User: I want to learn what makes a nanobody better against a glutaredoxin family protein. Here are the two starting chains.
Target: MSAKEVKVYSTPECPWCRRVKKFLEDNGIAYQDFNVAEDSAAREDMINKSQQLAVPTILVDDEIIVGFNEALLKEKLGL
Starting nanobody: EVQLVESGGGLVQPGGSLRLSCAASGYTVSRLVVGWYRQAPGKGREFVAAIFINGATSYADSVKGRFTISRDNSKNTVYLQMNSLRAEDTAVYYCAAVLADNSGYQYWGQGTQVTVSS

Predicted complex (target, then binder):
């Protein structure tokens, strides 16, 4: 039972990261959460993919979204 | 809002050292994720190093073991110590910062030139 793979790169002190996670949860979207302050591999992966230090950053399959762009997230997730 | 001013660039011989400074104003550096990027002539901008709020650091593979990023909260400044410099390190070095509470927004400094003579 396969769905789009969703990864969220976040930090604990990030209010917008909490908003993204709530949006995904409210829409029934499963996601993995990576704490880029604690997880060096996830941190370097985010930087390599986005070329930015910013969180939240969301990966929907192979597509990177920097920041909480709700309209773009809905589009990529088919919502 | 957040302003970043780089300094410390200059001309240095191969094998030499420089320390770059990124002075922050408008926000306490202890609540910023701060990084360094560089852009060589004819190339794209590339990541060099970053220091996260908890003090965790990350480096590009090309600079690991030679460059060290650090933070001095009393001076509201982030440093990049560059040792064992090579010609390929020649670039404009940019400081960048992200506030933990701003979605997707990354601030940039104006850049400082580093030139490693052959």
């Amino acid at each position: 039972m396969s769905a789009k793979e969703v990864k969220v790169y976040s930090t604990p002190e990030c209010p917008w990261c909490r908003r993204v996670k709530k949006f995904l949860e409210d829409n029934g979207i499963a996601y993995q959460d990576f704490n880029v302050a604690e997880d060096s591999a996830a941190r370097e992966d985010m930087i390599n993919k986005s070329q930015q230090l910013a969180v939240p950053t969301i990966l929907v399959d192979d597509e990177i979204i920097v920041g909480f762009n709700e309209a773009l997230l809905k589009e990529k997730l088919g919502l | 809002e957040v302003q970043l001013v780089e300094s410390g660039g200059g001309l240095v011989q191969p094998g030499g050292s420089l320390r770059l400074s990124c002075a922050a104003s408008g926000y306490t550096v202890s609540r910023l994720v701060v990084g360094w990027y560089r852009q060589a002539p004819g190339k794209g901008r590339e990541f060099v190093a970053a220091i996260f709020i908890n003090g965790a650091t990350s480096y590009a593979d090309s600079v690991k073991g030679r460059f060290t990023i650090s933070r001095d909260n009393s001076k509201n400044t982030v440093y990049l110590q560059m040792n064992s410099l090579r010609a390929e390190d020649t670039a404009v070095y940019y400081c960048a910062a992200v506030l933990a509470d701003n979605s997707g927004y990354q601030y940039w400094g104006q850049g400082t030139q580093v030139t490693v003579s052959s």
How does this design sit on the target?

Expert: Everything here, poses and rankings alike, comes from a structure prediction model; no assay has measured any of it. In the predicted pose, the binder's Val33, Ala50, Val98 and Gln106 gather around the target's Leu53. From CDR2, Phe52 packs on the target's Arg43, Ser58 hydrogen-bonds to it, and Thr57 reaches it through its backbone. In CDR3, Asp101 lies against Pro15, while Ser103 packs on Trp16 and its side chain hydrogen-bonds to the backbone of Phe68. Two framework residues also help: Tyr37 at Gln51 and Phe47 at Ile47. The target's Cys14 to Cys17 stretch is the family's characteristic active-site motif.

User: Take a mutant with three edits: glycine 35 to alanine in CDR1, phenylalanine 52 to methionine in CDR2 and serine 103 to glutamate in CDR3. How does it fare?

Expert: It ranks lower than the parent sequence, which stays in place. Ala35 only grazes the target's Leu53, as glycine did, and Met52 still packs on Arg43. Glu103 stays against Trp16 but loses the hydrogen bond to Phe68's backbone. That loss is the clearest change, though with three edits together it can't be given the blame.

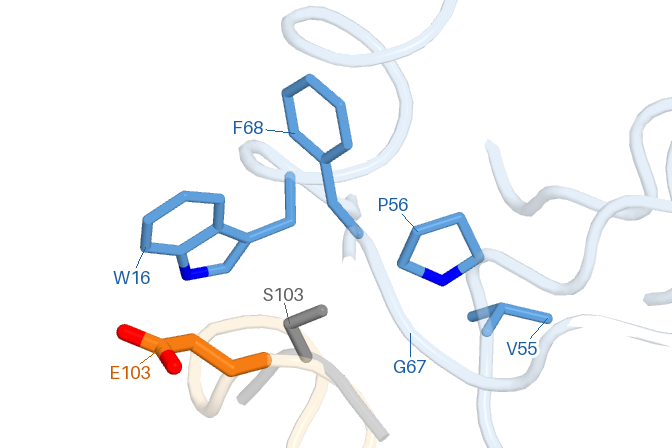
Serine 103 to glutamate, with the old side chain in gray, the new one in orange and target residues including Trp16, Gly67 and Phe68 in blue. Only one of the repeated predictions is pictured each time, with dashes for its possible hydrogen bonds; only those that persist from model to model count as bonds in the text.

User: What about alanine 56 to tyrosine and serine 58 to tyrosine, both in CDR2, plus glutamine 106 to isoleucine in CDR3?

Expert: Predicted affinity falls a long way, so the parent sequence is kept. There, Ala56 lightly touches the target's Ala37 and Arg43, Ser58 hydrogen-bonds to Arg43, and Gln106 packs on Gln52 and Leu53 while bonding to Leu53's backbone. The model can't place the mutant reliably, so its new contacts can't be read. Two bulky tyrosines replacing small residues may be too much for this spot, but the edits aren't separated.

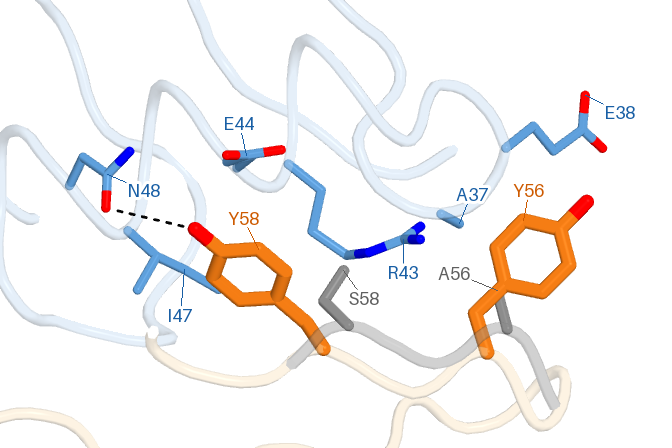
Serine 58 to tyrosine and alanine 56 to tyrosine, near the target's Ala37, Arg43, Glu44 and Ile47.

User: Now three neighbors in CDR2: alanine 56 to serine, threonine 57 to arginine and serine 58 to glutamate.

Expert: This mutant ranks far lower, and the parent sequence stands. Ser56 touches the target as lightly as alanine did. Arg57 loses the backbone hydrogen bond that Thr57 makes to Arg43. Glu58 gains a salt bridge with Arg43 and a hydrogen bond to Ser40, yet it also sits close to the target's Glu44. Repulsion between those two acids may contribute, alongside whatever the other edits do.

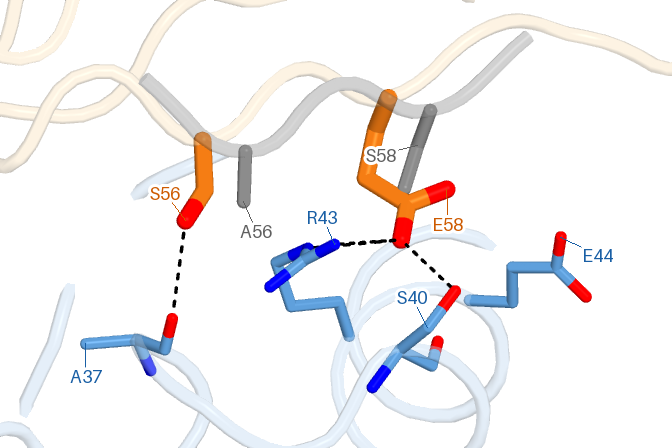
Serine 58 to glutamate and alanine 56 to serine, beside the target's Ala37, Ser40, Arg43 and Glu44.

User: Suppose the edits are valine 33 to proline in CDR1, serine 58 to arginine in CDR2 and asparagine 102 to threonine in CDR3.

Expert: A large fall in predicted affinity; the parent sequence remains. It has Val33 packed on the target's Leu53, Ser58 bonded to Arg43, and Asn102 just brushing Trp16 and Val55. The mutant has no dependable placement, so none of the replacements can be assigned a contact. Arg58 would bring positive charge toward the target's own Arg43, a possible problem, but the trio can't be untangled.

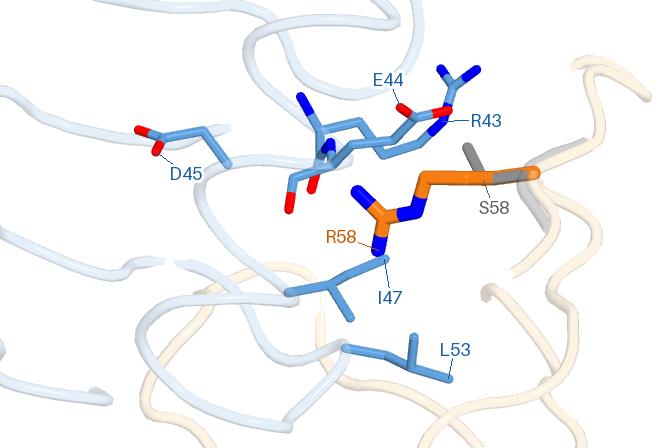
Serine 58 to arginine, laid onto the earlier design's pose near the target's Arg43, Glu44 and Ile47.

User: And isoleucine 53 to aspartate in CDR2, with serine 103 to valine and tyrosine 105 to arginine in CDR3?

Expert: It ranks lower, and the parent sequence is retained. Asp53 loses the slight touch Ile53 had with the target's Glu13; two negative charges there would tend to repel. Val103 keeps Trp16 but not the hydrogen bond to Phe68's backbone. Residue 105 has no lasting contact before or after, and unedited Ala50 comes away from Leu53. No single edit can be held responsible.

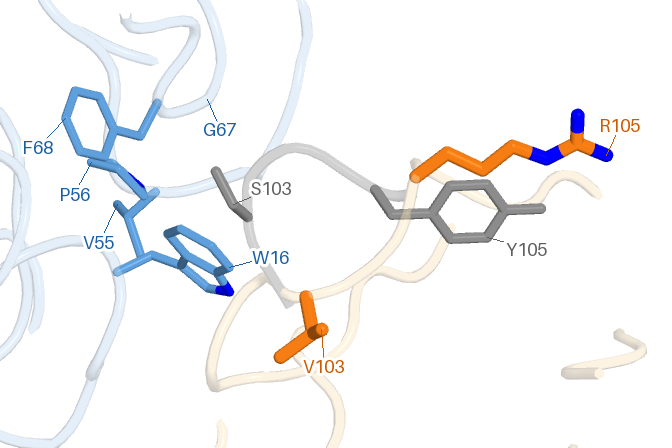
Serine 103 to valine and tyrosine 105 to arginine, near the target's Trp16, Val55, Gly67 and Phe68.

User: Try position 103 by itself, then: serine 103 to glutamine.

Expert: Predicted affinity is essentially unchanged, so the parent sequence keeps its place. Gln103 still packs on the target's Trp16 but gives up serine's hydrogen bond to Phe68's backbone. Losing that bond therefore doesn't have to be costly; perhaps the longer side chain compensates, though the contacts don't show how.

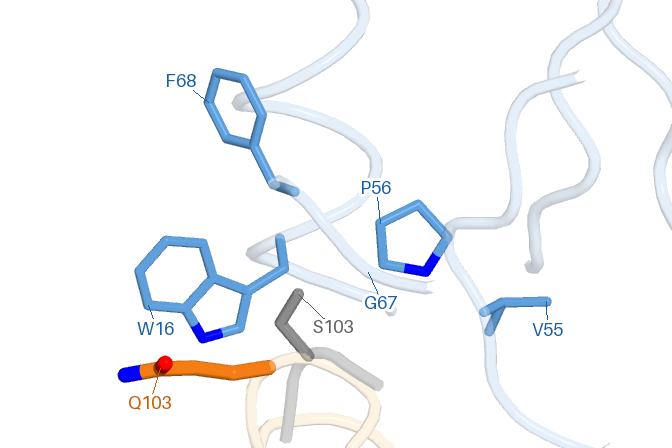
Serine 103 to glutamine, facing the target's Trp16, Pro56, Gly67 and Phe68.

User: Same position, with serine 103 to asparagine?

Expert: This mutant ranks higher and becomes the new parent sequence. Asn103 keeps both of serine's interactions, the packing on the target's Trp16 and the hydrogen bond to Phe68's backbone, and also packs on Gly67 and Phe68. Elsewhere, the binder's Phe47 gains Leu53. A likely reason is that asparagine is polar enough to hold the bond and slightly larger than serine, so it covers more surface.

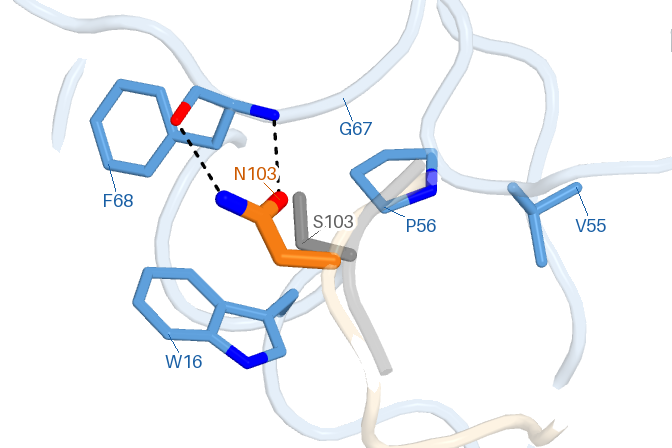
Serine 103 to asparagine, against the target's Trp16, Gly67 and Phe68.

User: With Asn103 in place, what does serine 58 to glutamate do as a lone edit?

Expert: Predicted affinity falls, and the Asn103 parent sequence carries on. Ser58's hydrogen bond to the target's Arg43 gives way to a salt bridge, with added packing on Arg43 and Ile47. Against that, Glu58 lies near the target's Glu44, and the binder's Phe47 loses Leu53. Repulsion from Glu44 plausibly offsets the attraction to Arg43.

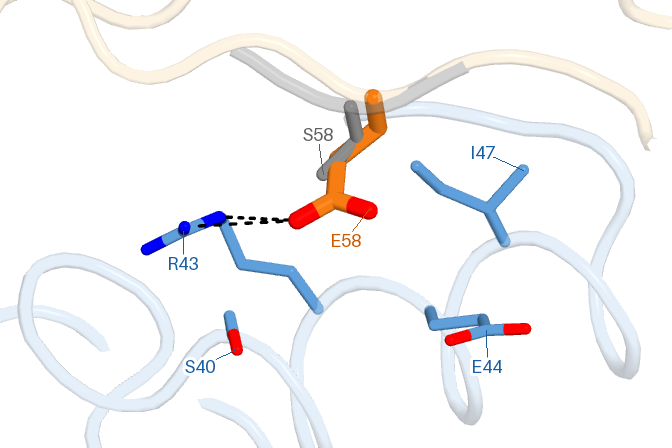
Serine 58 to glutamate, between the target's Arg43, Glu44 and Ile47.

User: Next, three consecutive CDR3 edits: leucine 99 to isoleucine, alanine 100 to isoleucine and aspartate 101 to serine.

Expert: The mutant ranks higher, and all three edits pass into the parent sequence. Residue 99 has no lasting target contact either way. Ala100 merely grazes Glu13, Cys14 and Pro15, whereas Ile100 packs on Cys14. Ser101 keeps Pro15 and adds a backbone hydrogen bond to Trp16, and the binder's Ser58 now also bonds to Glu44. Ile100's larger nonpolar side chain probably helps, but the gain belongs to the group.

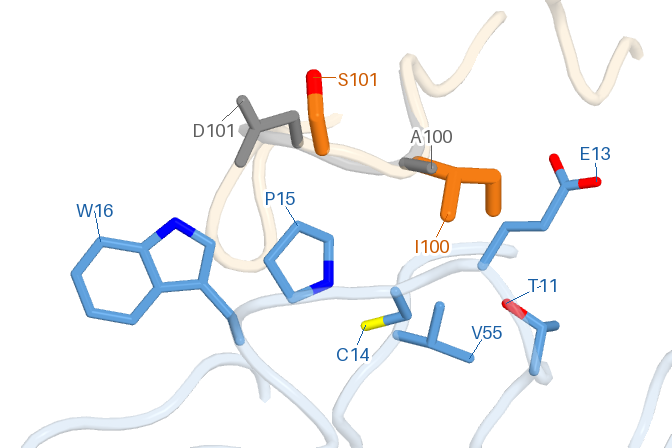
Alanine 100 to isoleucine and aspartate 101 to serine, near the target's Cys14, Pro15 and Trp16.

User: On that background, consider tyrosine 59 to lysine in CDR2 with valine 98 to tryptophan and asparagine 102 to methionine in CDR3.

Expert: Predicted affinity drops sharply; the parent sequence is unchanged. Trp98 gives up the target's Leu53, keeps Ala54, and gains packing and a hydrogen bond at Val55. Lys59 loses a faint touch on Glu44, and Met102 grazes Trp16 and Val55 just as asparagine did. Ser101 also loses Pro15, while Ile100 gains Glu13. The bulk of Trp98 may disturb the loop, though the edits are not isolated.

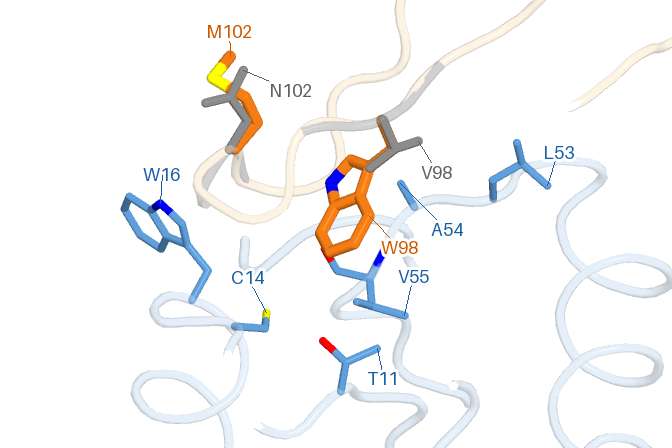
Valine 98 to tryptophan and asparagine 102 to methionine, beside the target's Trp16, Leu53, Ala54 and Val55.

User: How about glycine 35 to tyrosine, serine 58 to lysine and asparagine 103 to tyrosine, one in each CDR?

Expert: It ranks far lower, leaving the parent sequence as it was. At stake are Gly35's light touch on the target's Leu53, Ser58's contacts with Arg43 and Glu44, and Asn103's hold on Trp16, Gly67 and Phe68. The model finds no trustworthy placement for the mutant. Crowding from two large tyrosines is a fair guess, but nothing shows which edit matters most.

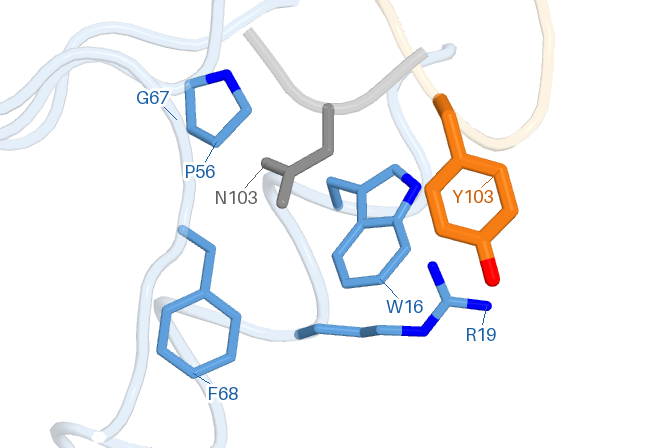
Asparagine 103 to tyrosine, laid onto the earlier design's pose near the target's Trp16, Arg19, Gly67 and Phe68.

User: Then glycine 35 to isoleucine alone?

Expert: A large fall in predicted affinity, with no change of parent sequence. Ile35 itself touches the target's Leu53 no more than glycine did, but its neighbors move: Val33 and Ala50 lose Leu53, and Tyr37 loses its packing on Gln51. Phe52 gains Val36 and Ala37, and Ile100 gains Thr11, without making up the difference. The added bulk at 35 probably displaces the residues around it.

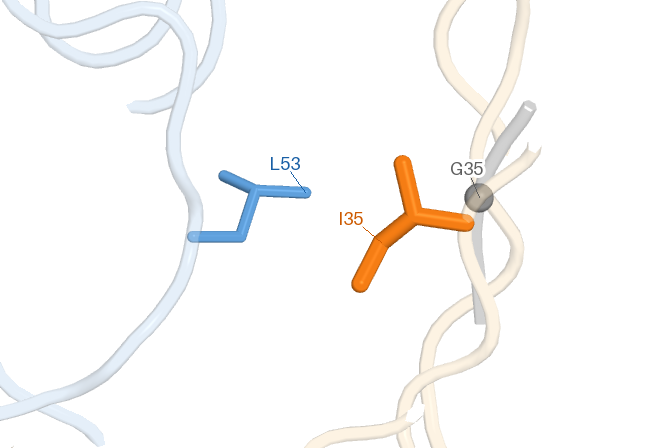
Glycine 35 to isoleucine, close to the target's Leu53.

User: And threonine 57 to tryptophan, also alone?

Expert: The ranking barely moves, so the edit isn't adopted. Residue 57 keeps its hydrogen bond to the target's Arg43. That bond comes from the binder's backbone, which likely explains why swapping the side chain matters so little; the large tryptophan ring adds no target contact.

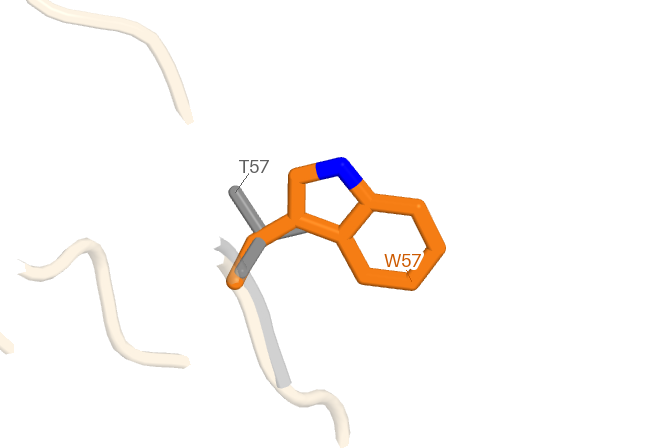
Threonine 57 to tryptophan, with no target residue close enough to be drawn.

User: What follows from serine 58 to valine and tyrosine 59 to leucine in CDR2, with isoleucine 100 to valine in CDR3?

Expert: The mutant ranks lower, and the parent sequence holds. Val58 packs on the target's Arg43 and Ile47 but loses serine's hydrogen bonds to Arg43 and Glu44, as a nonpolar side chain must. Leu59 drops a faint touch on Glu44, Val100 only brushes Cys14 where isoleucine packed, and Thr57 loses its backbone bond to Arg43. The shares of the three edits stay unknown.

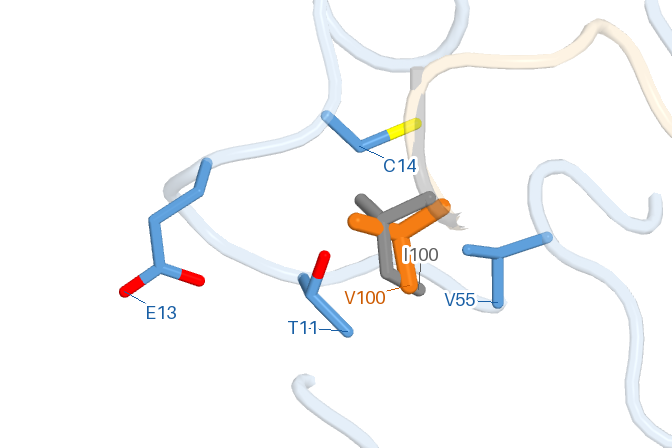
Isoleucine 100 to valine, near the target's Glu13, Cys14 and Val55.

User: Consider alanine 96 to arginine, at the start of CDR3.

Expert: Predicted affinity falls heavily, and the parent sequence stays. Ala96 just touches the target's Leu53; Arg96 hydrogen-bonds to Gln52 and to Gln51's backbone. Phe47, Ile100 and Gln106 pick up contacts too. Yet Tyr37 loses its packing on Gln51, Thr57 its bond to Arg43, and Ser58 its packing on Glu44. Putting a large charged residue where a small one sat may force this rearrangement.

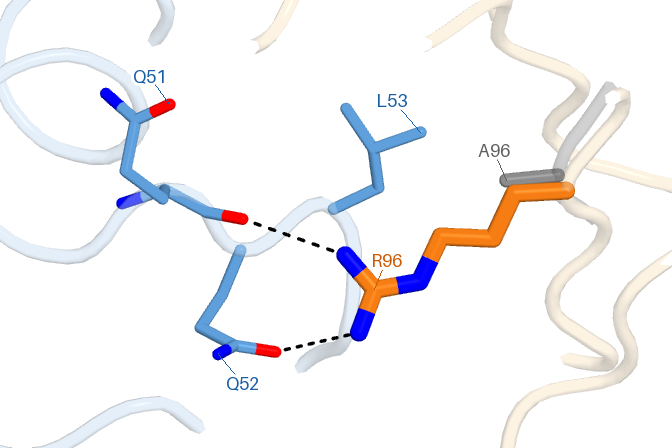
Alanine 96 to arginine, beside the target's Gln51, Gln52 and Leu53.

User: Now glycine 35 to asparagine, phenylalanine 52 to histidine and tyrosine 105 to aspartate together.

Expert: It ranks far lower, so the parent sequence continues. Asn35 packs on the target's Leu53 and bonds to its backbone, an apparent gain. His52, however, leaves Arg43 for Thr11 and Ala37, Asp105 loses a slight touch on Ala54, and Ser58 loses Glu44 altogether. Tyr37 also stops packing on Gln51. The new contacts evidently don't compensate, but the cause can't be pinned on one edit.

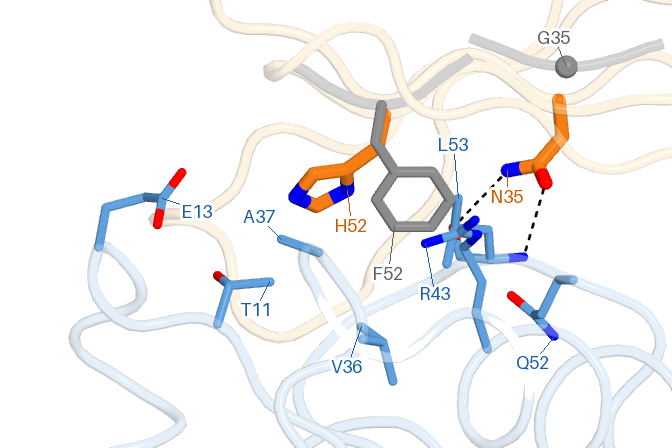
Phenylalanine 52 to histidine and glycine 35 to asparagine, around the target's Thr11, Ala37, Arg43 and Leu53.

User: What if position 52 is edited alone, phenylalanine 52 to glutamate?

Expert: Predicted affinity falls by a wide margin; the parent sequence is kept. Phe52 packs on the target's Arg43, and an acid might look well matched to that positive charge. Instead the model loses any reliable pose, so no replacement contact can be described. Loss of the broad aromatic side chain is a plausible reason.

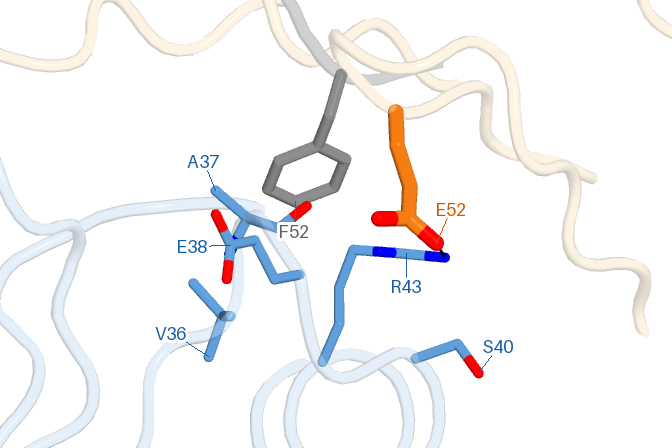
Phenylalanine 52 to glutamate, near the target's Ala37, Glu38 and Arg43.

User: Back in CDR3: asparagine 103 to aspartate, glycine 104 to valine and tyrosine 105 to tryptophan.

Expert: The mutant ranks far lower and leaves the parent sequence in place. Asp103 loses everything Asn103 held at the target's Trp16, Gly67 and Phe68. Val104 packs on Gly67, Trp105 finds no steady partner, and Ser101 loses its backbone bond to Trp16. Lys64 gains a salt bridge with Glu44, and Ile100 gains Val55. Losing the Asn103 anchor probably hurts, though its neighbors changed as well.

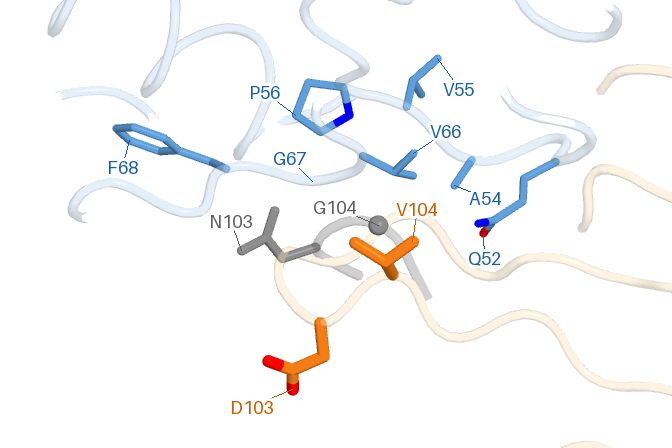
Glycine 104 to valine and asparagine 103 to aspartate, near the target's Val55, Gly67 and Phe68.

User: And phenylalanine 52 to tyrosine, isoleucine 100 to arginine and glycine 104 to methionine?

Expert: Predicted affinity falls steeply, and the parent sequence is untouched. Tyr52 still packs on the target's Arg43. Arg100 loses Cys14, keeping only light touches on Glu13 and Pro15. Met104 packs widely, on Trp16, Pro56, Gly67 and Phe68, but Asn103 gives up Trp16 and Ser101 loses both Pro15 and Trp16. Met104's bulk may push its neighbors aside, though three edits are mixed here.

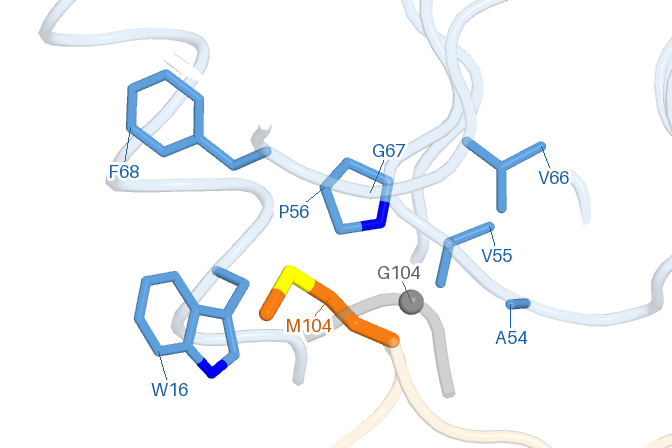
Glycine 104 to methionine, over the target's Trp16, Pro56, Gly67 and Phe68.

User: Which design comes out on top?

Expert: The parent sequence carrying isoleucine 99, isoleucine 100, serine 101 and asparagine 103. It ranks far higher than the starting design, with a confidently predicted interface.
Best design: EVQLVESGGGLVQPGGSLRLSCAASGYTVSRLVVGWYRQAPGKGREFVAAIFINGATSYADSVKGRFTISRDNSKNTVYLQMNSLRAEDTAVYYCAAVIISNNGYQYWGQGTQVTVSS

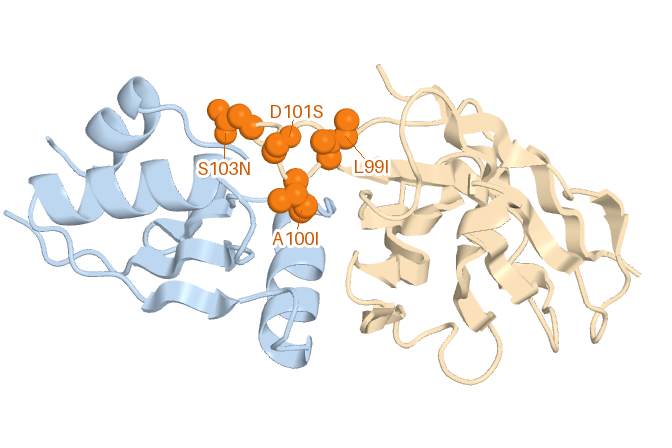
The whole complex, target in pale blue and binder in pale orange, with Ile99, Ile100, Ser101 and Asn103 as orange spheres.

User: So what does this target want from a binder?

Expert: The predictions favor a compact, polar side chain at 103, facing the target's Trp16, Gly67 and Phe68. Asparagine does best and glutamine merely matches serine; glutamate, valine, tyrosine and aspartate appear only in losing combinations. At 100 they favor isoleucine against Cys14, with valine and arginine faring worse in mixed sets. Ser101 arrived with Ile100, so its own value is unproven.

In CDR2, keep phenylalanine at 52 against Arg43; glutamate fails there alone. Keep serine at 58, between Arg43 and Glu44: glutamate alone is worse, and every other replacement lost in company. Position 57 tolerates tryptophan, since its backbone makes the contact.

Around Leu53, small residues at 35 and 96 look important, because isoleucine at 35 and arginine at 96 each fail alone. Val33, Val98 and Gln106 also serve this patch, but they were edited only in groups, so the case for keeping them is weaker. Above all, avoid bulk or charge that gains one contact while dislodging its neighbors.